# Side-chain changes in a minibinder against a histidine phosphatase family protein

The surface covered by the binder was made up of several helices and adjoining loops, where acidic side chains lay beside prolines, leucines and a tryptophan. It belonged to a histidine phosphatase family protein from a Vulcanimicrobiota bacterium, and the 80-residue minibinder met it mainly with β-strands. All structures and effects described here were computed predictions, and none was measured.

Target sequence: MRCYFLRHGIAVEASKWHGSDDDRPLTPDGCEAMEREAKAIAELLPDLELIVTSPLLRARQTAEYVAEQLRLRDVVDDARIAHGFNARACQTILTEHSDSERVMLVGHEPTMSAAIGHMIGDGNVELKKAALAGIELAERTSTSGTLICLIPPKVLRRLGAR

Starting binder: MKRIKLSDFNSKGPVRIDEDENGRVKVTVSKENPDWKILDYFIDEEEDPDAYVRLRDPDGREFFLNFSIKKKRGVLFELR

This is the structural model for those sequences.
């Protein structure tokens, strides 16, 4: 099975946002960039079956751009992506969605890169905002996988702009 | 998500988003749609002003509007 990781897009700076952090949204420019990136993601991952997102608004907005391009009806919230995310939380989420073999998680740093790093043998990866990573797992219960892609947002934006 | 232009939003939507001659943004409830409510809003007034508006429709559904004042367009995102 394949698990993909997408970091949410460009949000309003935390220092400028006066509301709840849960409600801190993508900027209009962040939305425009994410629209282009979602086109690229849909071309790269046409067989994606499920998106599981952090319930934080910036992550939900990001997930919705990808779901729209893929015409996926189901974007599911999971608070474990926003709080306490790690390789074990990833396995638990994937096990609960056992009918899906190609799943995307939409979430946050620094926990996503830490989980990916652990799963690939204690490596280091960098996920910029709206970066995409993918891991091939022999089984959804495995803590060990193979990194099959790590794509920076600039590459995704250029591909989506074609 | 639905992309919207300012003119389409101001003529058909629940609020008006206007910019005065000094670049100050004003968000007001539309007289034509008085049953909508502005729950909160934030204007990022630095280089390119952006508006972030939280809305509720008559059925109790909540929305976010992320709007670029300079580009005169935005995105309306329905919440759960």
């Amino acid at each position: 099975m394949r698990c993909y990781f997408l970091r949410h897009g460009i949000a309003v700076e935390a220092s400028k946002w006066h509301g709840s952090d849960d409600d801190r949204p993508l900027t209009p420019d962040g939305c425009e960039a994410m629209e282009r990136e979602a086109k690229a993601i849909a071309e790269l991952l046409p067989d994606l079956e499920l998106i599981v997102t952090s319930p934080l608004l910036r992550a939900r907005q990001t997930a919705e751009y990808v779901a729209e391009q893929l015409r996926l009806r189901d974007v599911v919230d999971d608070a474990r992506i926003a709080h306490g995310f790690n390789a074990r939380a990833c396995q638990t989420i994937l096990t609960e969605h056992s009918d899906s073999e190609r799943v995307m998680l939409v979430g946050h740093e620094p926990t996503m890169s830490a989980a990916i790093g652990h799963m690939i043998g204690d490596g280091n990866v960098e996920l910029k905002k709206a970066a995409l990573a993918g891991i091939e797992l022999a089984e959804r219960t495995s803590t060990s996988g193979t990194l099959i892609c790590l794509i920076p947002p600039k590459v995704l934006r250029r591909l989506g702009a074609r | 998500m639905k992309r919207i232009k300012l003119s389409d939003f101001n003529s058909k939507g629940p609020v008006r988003i206007d910019e005065d001659e000094n670049g100050r943004v004003k968000v007001t409830v539309s007289k034509e749609n008085p049953d909508w409510k502005i729950l909160d809003y934030f204007i990022d007034e630095e280089e390119d002003p952006d508006a972030y508006v939280r809305l509720r429709d008559p059925d109790g559904r909540e929305f976010f509007l992320n709007f670029s004042i300079k580009k005169k367009r935005g995105v309306l995102f329905e919440l759960r």

Each round changed the best binder so far, called the parent.

## 1. Met1→Lys/Arg80→Gly

If tested, Met1→Lys/Arg80→Gly would be expected to fall far behind the parent. Binder Met1 had rested against target Gln61, Glu64 and Tyr65, while binder Arg80 only grazed target Arg60. The variant could not be placed reliably, and neither change could be blamed alone.

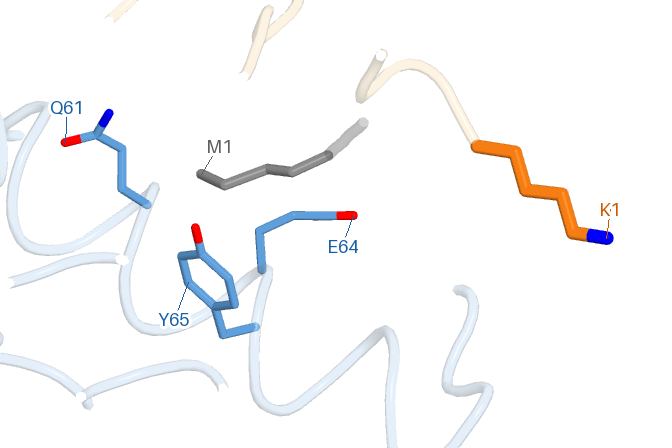
Met1→Lys, overlaid on the parent's pose, beside target Gln61, Glu64 and Tyr65, with the old side chain gray, the new one orange and target residues blue. Each close-up shows one of several predicted models, with close polar atoms joined by dashes; the text follows the consensus of the predictions, so the two can differ.

## 2. Phe64→Lys

Introduced into the binder, Phe64→Lys severely compromised predicted affinity. The ring had lain against target Leu57, and the lysine variant had no dependable binding mode. A charge beside this nonpolar side chain was probably costly.

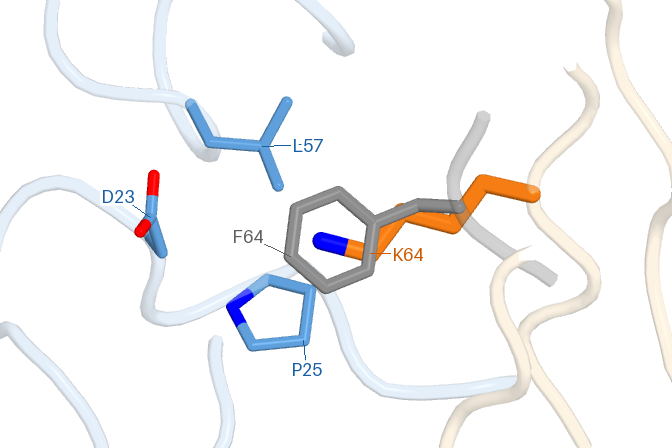
Phe64→Lys beside target Asp23, Pro25 and Leu57.

## 3. Phe42→Tyr/Asp50→Tyr

Phe42→Tyr/Asp50→Tyr appeared to impair modelled binding greatly. Binder Phe42 had covered target Lys16, Trp17 and His18, and binder Asp50 had touched target Pro28. Either larger side chain might have crowded the interface, but the variant's position was too uncertain to tell.

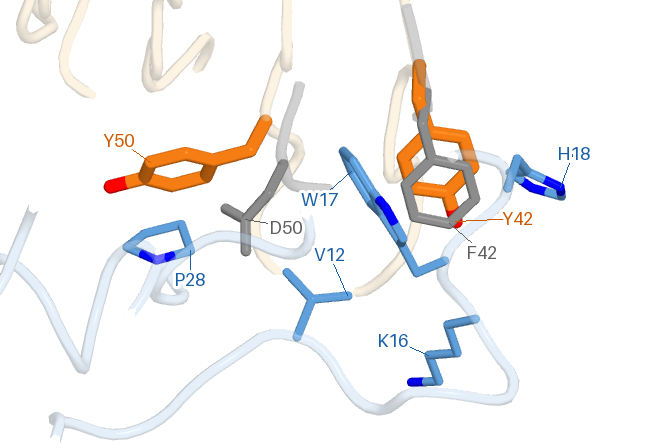
Phe42→Tyr/Asp50→Tyr with target Lys16, Trp17, His18 and Pro28.

## 4. Arg3→Ile/Phe64→Gln

With Arg3→Ile/Phe64→Gln on the binder, predicted binding rose, and the variant became the parent. Binder Arg3 had formed a salt bridge with target Glu35. The isoleucine instead packed against target Glu64 and Tyr65, while binder Lys5 took over the bridge. Binder Gln64 kept the contact with target Leu57. Adding nonpolar packing while preserving a charge pair plausibly helped, although neither change was isolated.

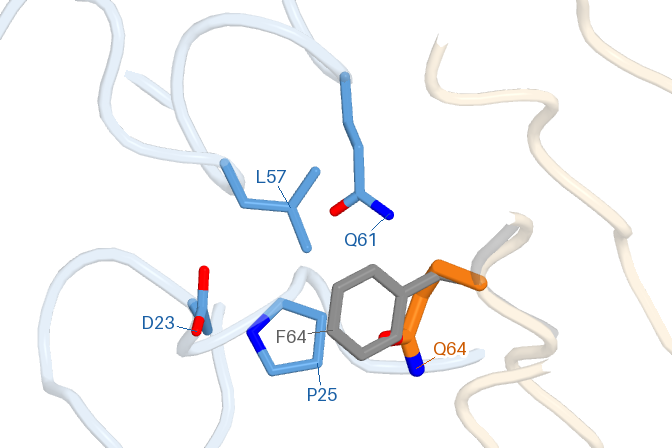
Phe64→Gln among target Asp23, Pro25, Leu57 and Gln61.

## 5. Met1→Ile/Asp50→Glu

The next pair, Met1→Ile/Asp50→Glu, worsened predicted binding. Binder Ile1 touched target Arg60, Gln61 and Glu64, as the methionine had in this parent. Binder Glu50 still met target Pro28, but its longer side chain brought negative charge near target Asp29, suggesting repulsion as a cause.

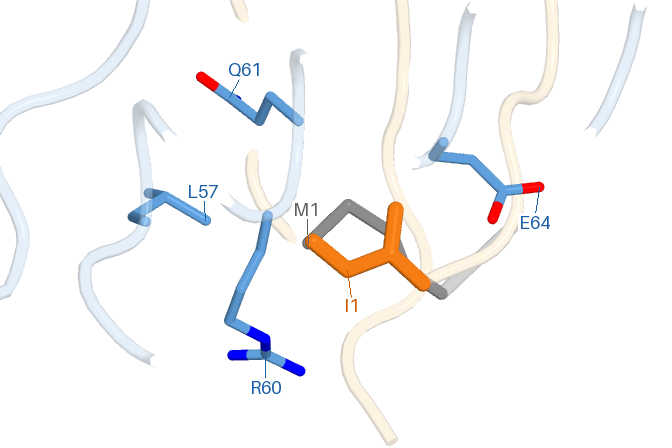
Met1→Ile beside target Leu57, Arg60, Gln61 and Glu64.

## 6. Lys71→Tyr/Arg73→Thr

Relative to the parent, Lys71→Tyr/Arg73→Thr was predicted to bind far worse. Binder Lys71 had formed salt bridges with target Asp29 and Glu32, and binder Arg73 with the latter. No reliable complex emerged, perhaps because neutral replacements left this acidic patch without a partner.

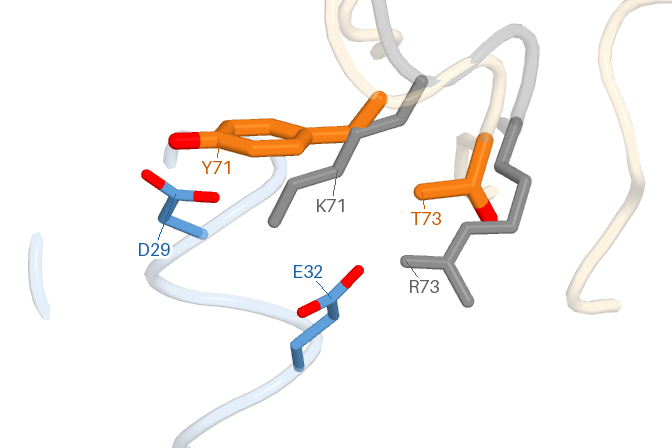
Lys71→Tyr/Arg73→Thr, overlaid on the parent's pose, near target Asp29 and Glu32.

## 7. Phe42→Gly

In a test, Phe42→Gly would be expected to trail the parent by a wide margin. Glycine removed the ring that had covered target Lys16, Trp17 and His18, and the binder's placement became uncertain. As a lone change, it implicated that packing as an anchor, though glycine may also have loosened the strand.

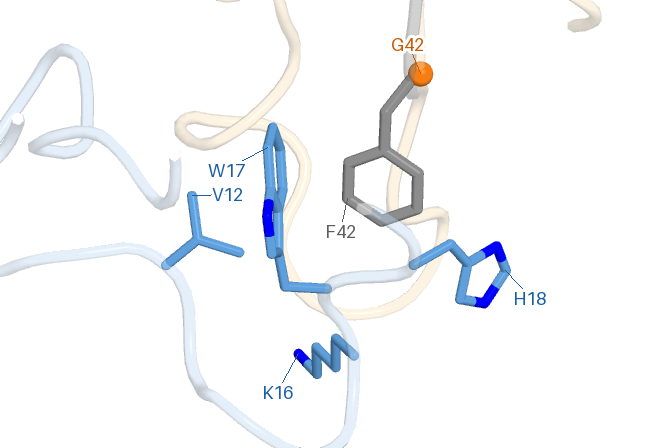
Phe42→Gly, overlaid on the parent's pose, with target Val12, Lys16, Trp17 and His18.

## 8. Asn66→His

Placed in the binder, Asn66→His lowered computed affinity. Histidine kept the asparagine's hydrogen bond to the backbone of target Leu26, packed against target Pro25 and Leu26, and added a hydrogen bond to target Gln61. These gains did not explain the decline; the ring may have been too bulky for the site.

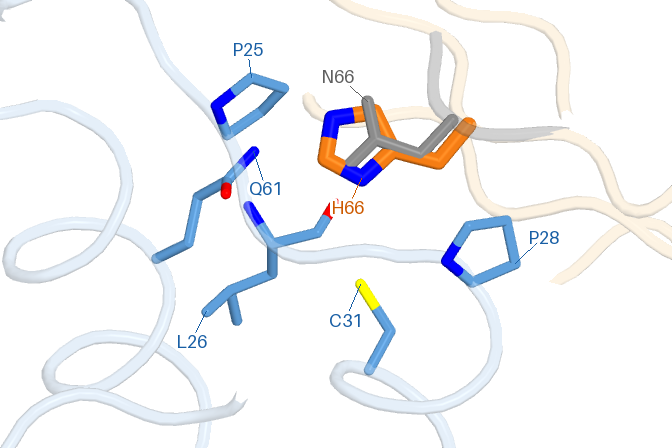
Asn66→His among target Pro25, Leu26, Pro28 and Gln61.

## 9. Ile3→Arg/Ser68→Arg

Ile3→Arg/Ser68→Arg appeared to weaken predicted binding drastically. Binder Ile3 had lain against target Glu64 and Tyr65, and binder Ser68 against target Pro28; the variant had no trustworthy pose. Since the starting design had accommodated Arg3, crowding at binder position 68 was the likelier, though unproven, cause.

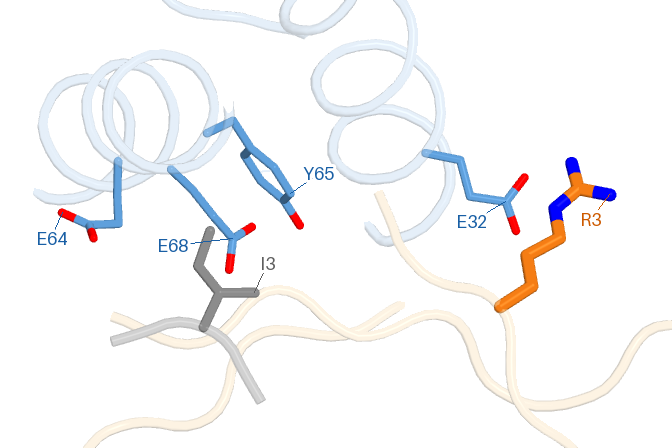
Ile3→Arg, overlaid on the parent's pose, near target Glu32, Glu64, Tyr65 and Glu68.

## 10. Phe42→Trp/Asn66→Tyr

With Phe42→Trp/Asn66→Tyr, modelled binding fell far below the parent's. Larger side chains replaced both the ring facing target Lys16 through His18 and the amide bonded to the backbone of target Leu26. No convincing arrangement was found, possibly because one or both sites lacked room.

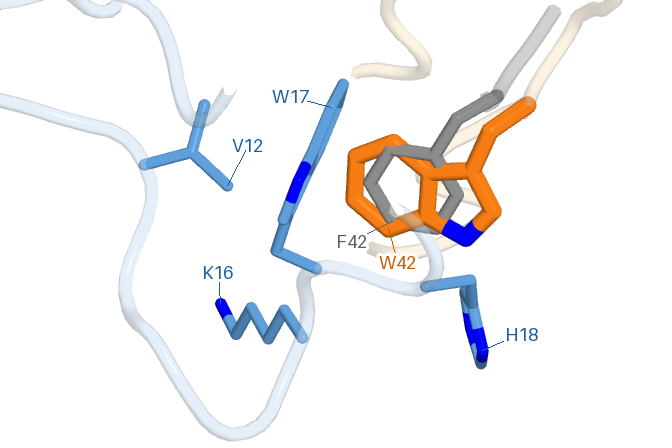
Phe42→Trp beside target Val12, Lys16, Trp17 and His18.

## 11. Lys5→Asn/Gln64→Phe

The pair Lys5→Asn/Gln64→Phe left predicted binding about the same and was not kept. Binder Asn5 only brushed target Glu35, losing the salt bridge, and the bridges from binder Arg54 and Arg73 to target Asp23 and Glu32 also disappeared. The restored phenylalanine met target Leu57, as glutamine had. Either the ring offset the losses or these bridges contributed little.

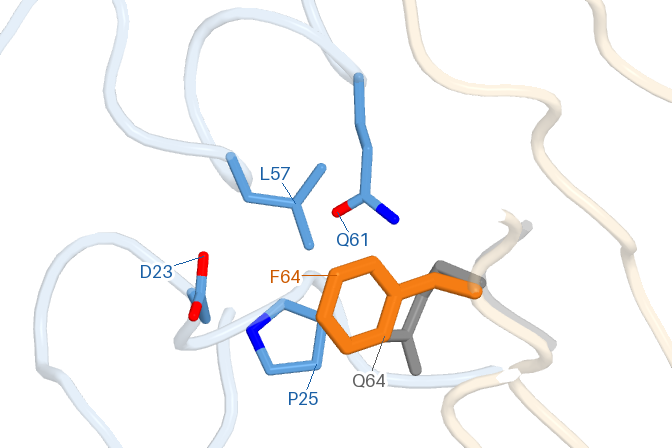
Gln64→Phe among target Asp23, Pro25, Leu57 and Gln61.

## 12. Asn66→Ser

Compared with the parent, Asn66→Ser was predicted to bind better, and it was carried forward. Serine preserved the hydrogen bond to the backbone of target Leu26 and added contact with target Pro28, while binder Val75 reached target Cys31. Together with the histidine result, this suggested that a small polar side chain let the sheet sit closer.

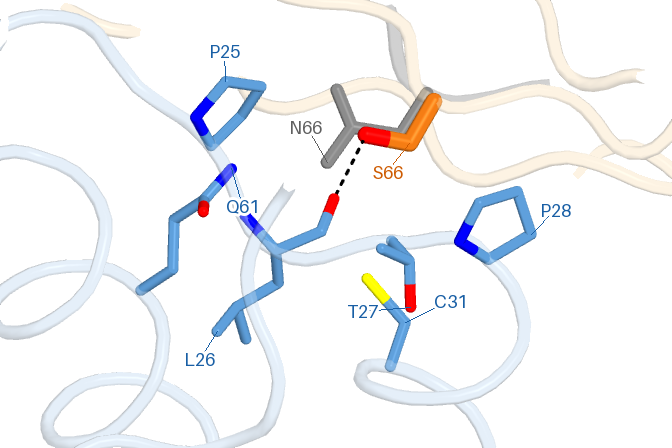
Asn66→Ser near target Leu26, Pro28 and Cys31.

## 13. Arg73→Glu/Arg80→Trp

If tested, Arg73→Glu/Arg80→Trp would be expected to finish roughly level with the parent, which was retained. Binder position 73 lost its bridge to target Glu32. At position 80, tryptophan removed a positive charge near target Arg60, lay against target Thr53, Arg60, Val75 and Asp77, and made hydrogen bonds with target Arg60 and Glu64. Binder Lys2 gained a bridge to target Glu64, while binder Met1 lost part of its packing. Gains and losses may have cancelled.

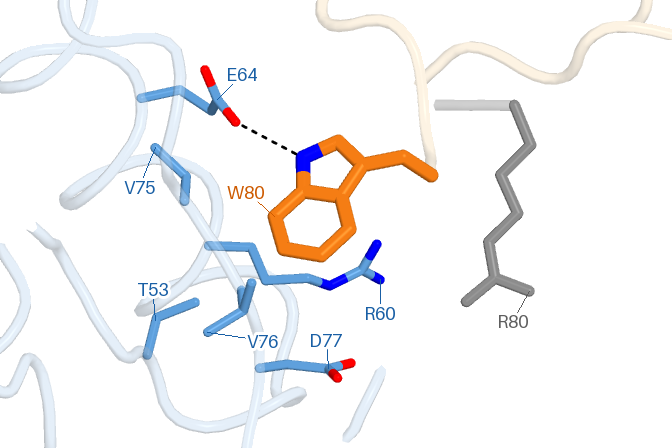
Arg80→Trp with target Thr53, Arg60, Glu64, Val75 and Asp77.

## 14. Asp18→Val/Phe67→Tyr

Introduced together, Asp18→Val/Phe67→Tyr improved predicted affinity and gave a new parent. Before and after, binder position 18 had no stable contact with the target, and position 67 only skimmed target Pro28. The contacts therefore offered no explanation, although valine's preference for β-strands might have steadied the fold.

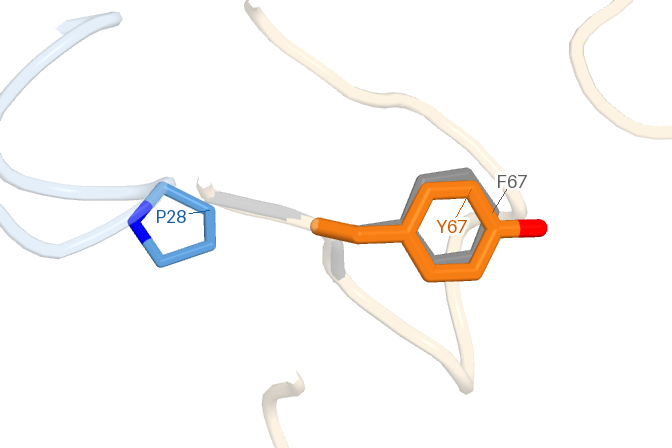
Phe67→Tyr near target Pro28.

## 15. Asp48→Asn

Asp48→Asn appeared to have essentially no effect on modelled binding and was not adopted. Neither side chain engaged the target consistently from this binder loop, so its charge probably mattered little.

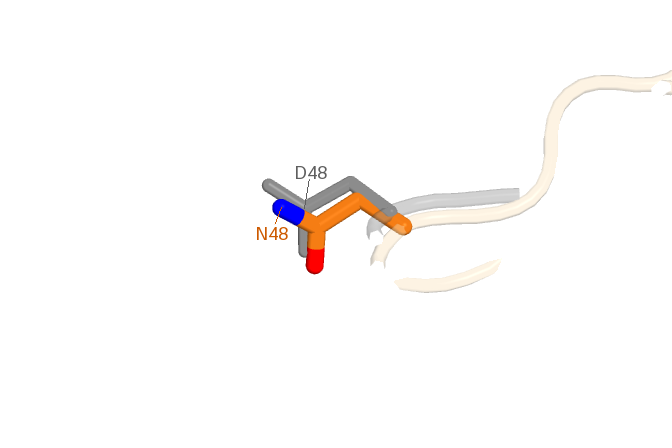
Asp48→Asn, with no target residue close enough to be drawn.

## 16. Asp44→Glu/Val75→Ala

With Asp44→Glu/Val75→Ala on the binder, computed binding stayed about flat, and the parent stood. Binder Glu44 kept the bridge to target Lys16 and also lay along it, while binder Ala75 still touched target Cys31. Elsewhere, small gains accompanied small losses. Both changes conserved the local chemistry, which probably explained the tolerance.

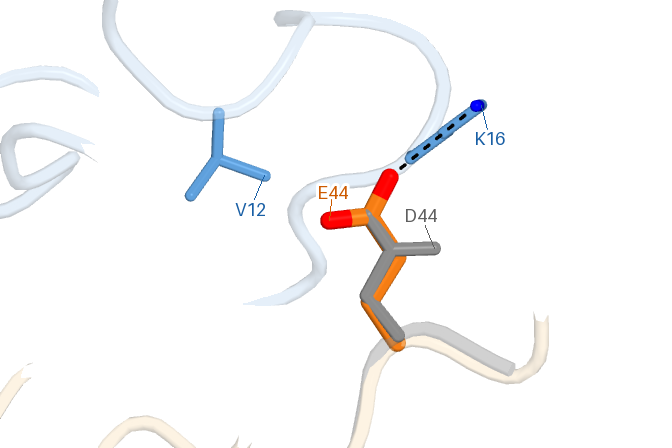
Asp44→Glu beside target Val12 and Lys16.

## 17. Met1→Glu/Tyr52→Ile

The combination Met1→Glu/Tyr52→Ile greatly worsened predicted binding. Binder Glu1 gained a bridge to target Arg60, but gave up packing against target Gln61 and Glu64 and set a like charge near the latter. Binder Ile52 retained the tyrosine's contacts with target Val12, Trp17 and Pro25 but no longer reached Thr27 or Pro28. Binder Phe77 also shifted from target Cys31 and Tyr65 toward Leu57 and Glu64. Repulsion, reduced coverage or both could have been responsible.

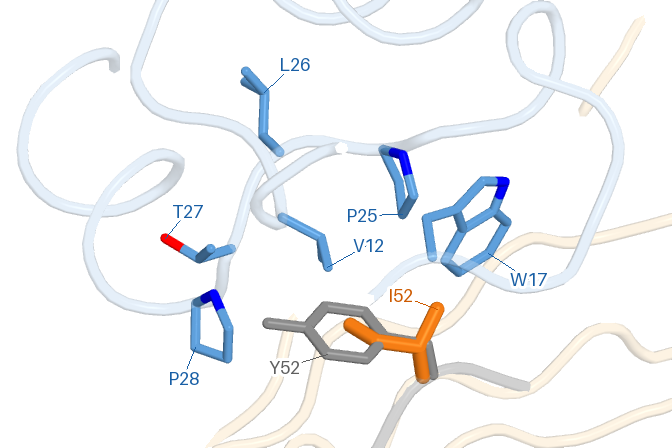
Tyr52→Ile among target Val12, Trp17, Pro25, Thr27 and Pro28.

## 18. Tyr52→Lys/Arg73→Pro

Relative to the parent, Tyr52→Lys/Arg73→Pro was expected to bind far worse. Binder Tyr52 had spanned a largely nonpolar patch, whereas binder Arg73 by now scarcely reached target Glu32. The variant's placement was unreliable. Lysine on that patch or proline within a strand could each have done the damage.

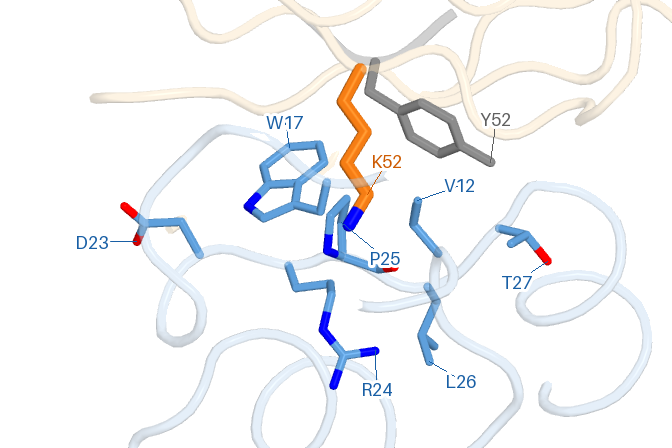
Tyr52→Lys, overlaid on the parent's pose, near target Val12, Trp17, Pro25 and Thr27.

## The resulting design and the target's preferences

The best design came from round 14 and carried Arg3→Ile/Asp18→Val/Phe64→Gln/Asn66→Ser/Phe67→Tyr. It was predicted to bind far better than the starting binder, with a confidently modelled interface.

Final binder: MKIIKLSDFNSKGPVRIVEDENGRVKVTVSKENPDWKILDYFIDEEEDPDAYVRLRDPDGREFQLSYSIKKKRGVLFELR

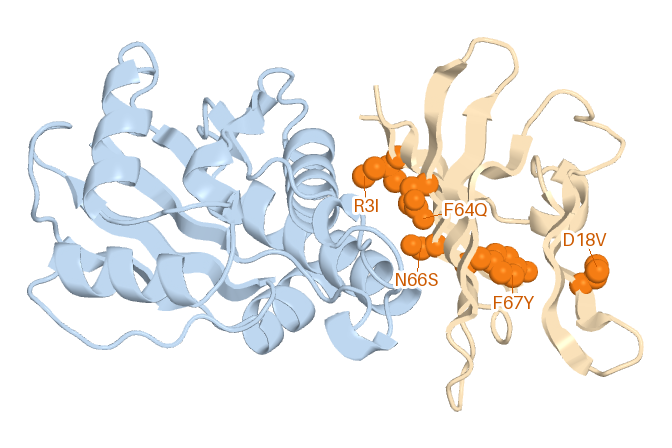
The final complex, with the target pale blue, the binder pale orange and side chains that differ from the start as orange spheres.

The predictions favored aromatic side chains over the region around target Trp17 and Pro25, namely phenylalanine at binder position 42 and, on evidence from paired changes only, tyrosine at 52. At binder position 66 they favored a small hydrogen-bonding residue facing the backbone of target Leu26, with serine ahead of asparagine and histidine behind both. Nonpolar binder residues Met1, Ile3, Val75 and Phe77 covered the target's helices, and position 64 accepted glutamine or phenylalanine.

Complementary charges completed the modelled interface: acidic binder residues 44 and 46 faced target Lys16, and binder Lys71 faced target Asp29 and Glu32. The bridges from binder Lys5, Arg54 and Arg73 seemed more expendable, at least alongside other changes. The predictions disfavored lysine at binder position 64, glycine at 42 and extra bulk at 66. Less directly, they argued against bulk at 68, against neutralizing both 71 and 73, and against bringing acidic side chains close to target Asp29 or Glu64.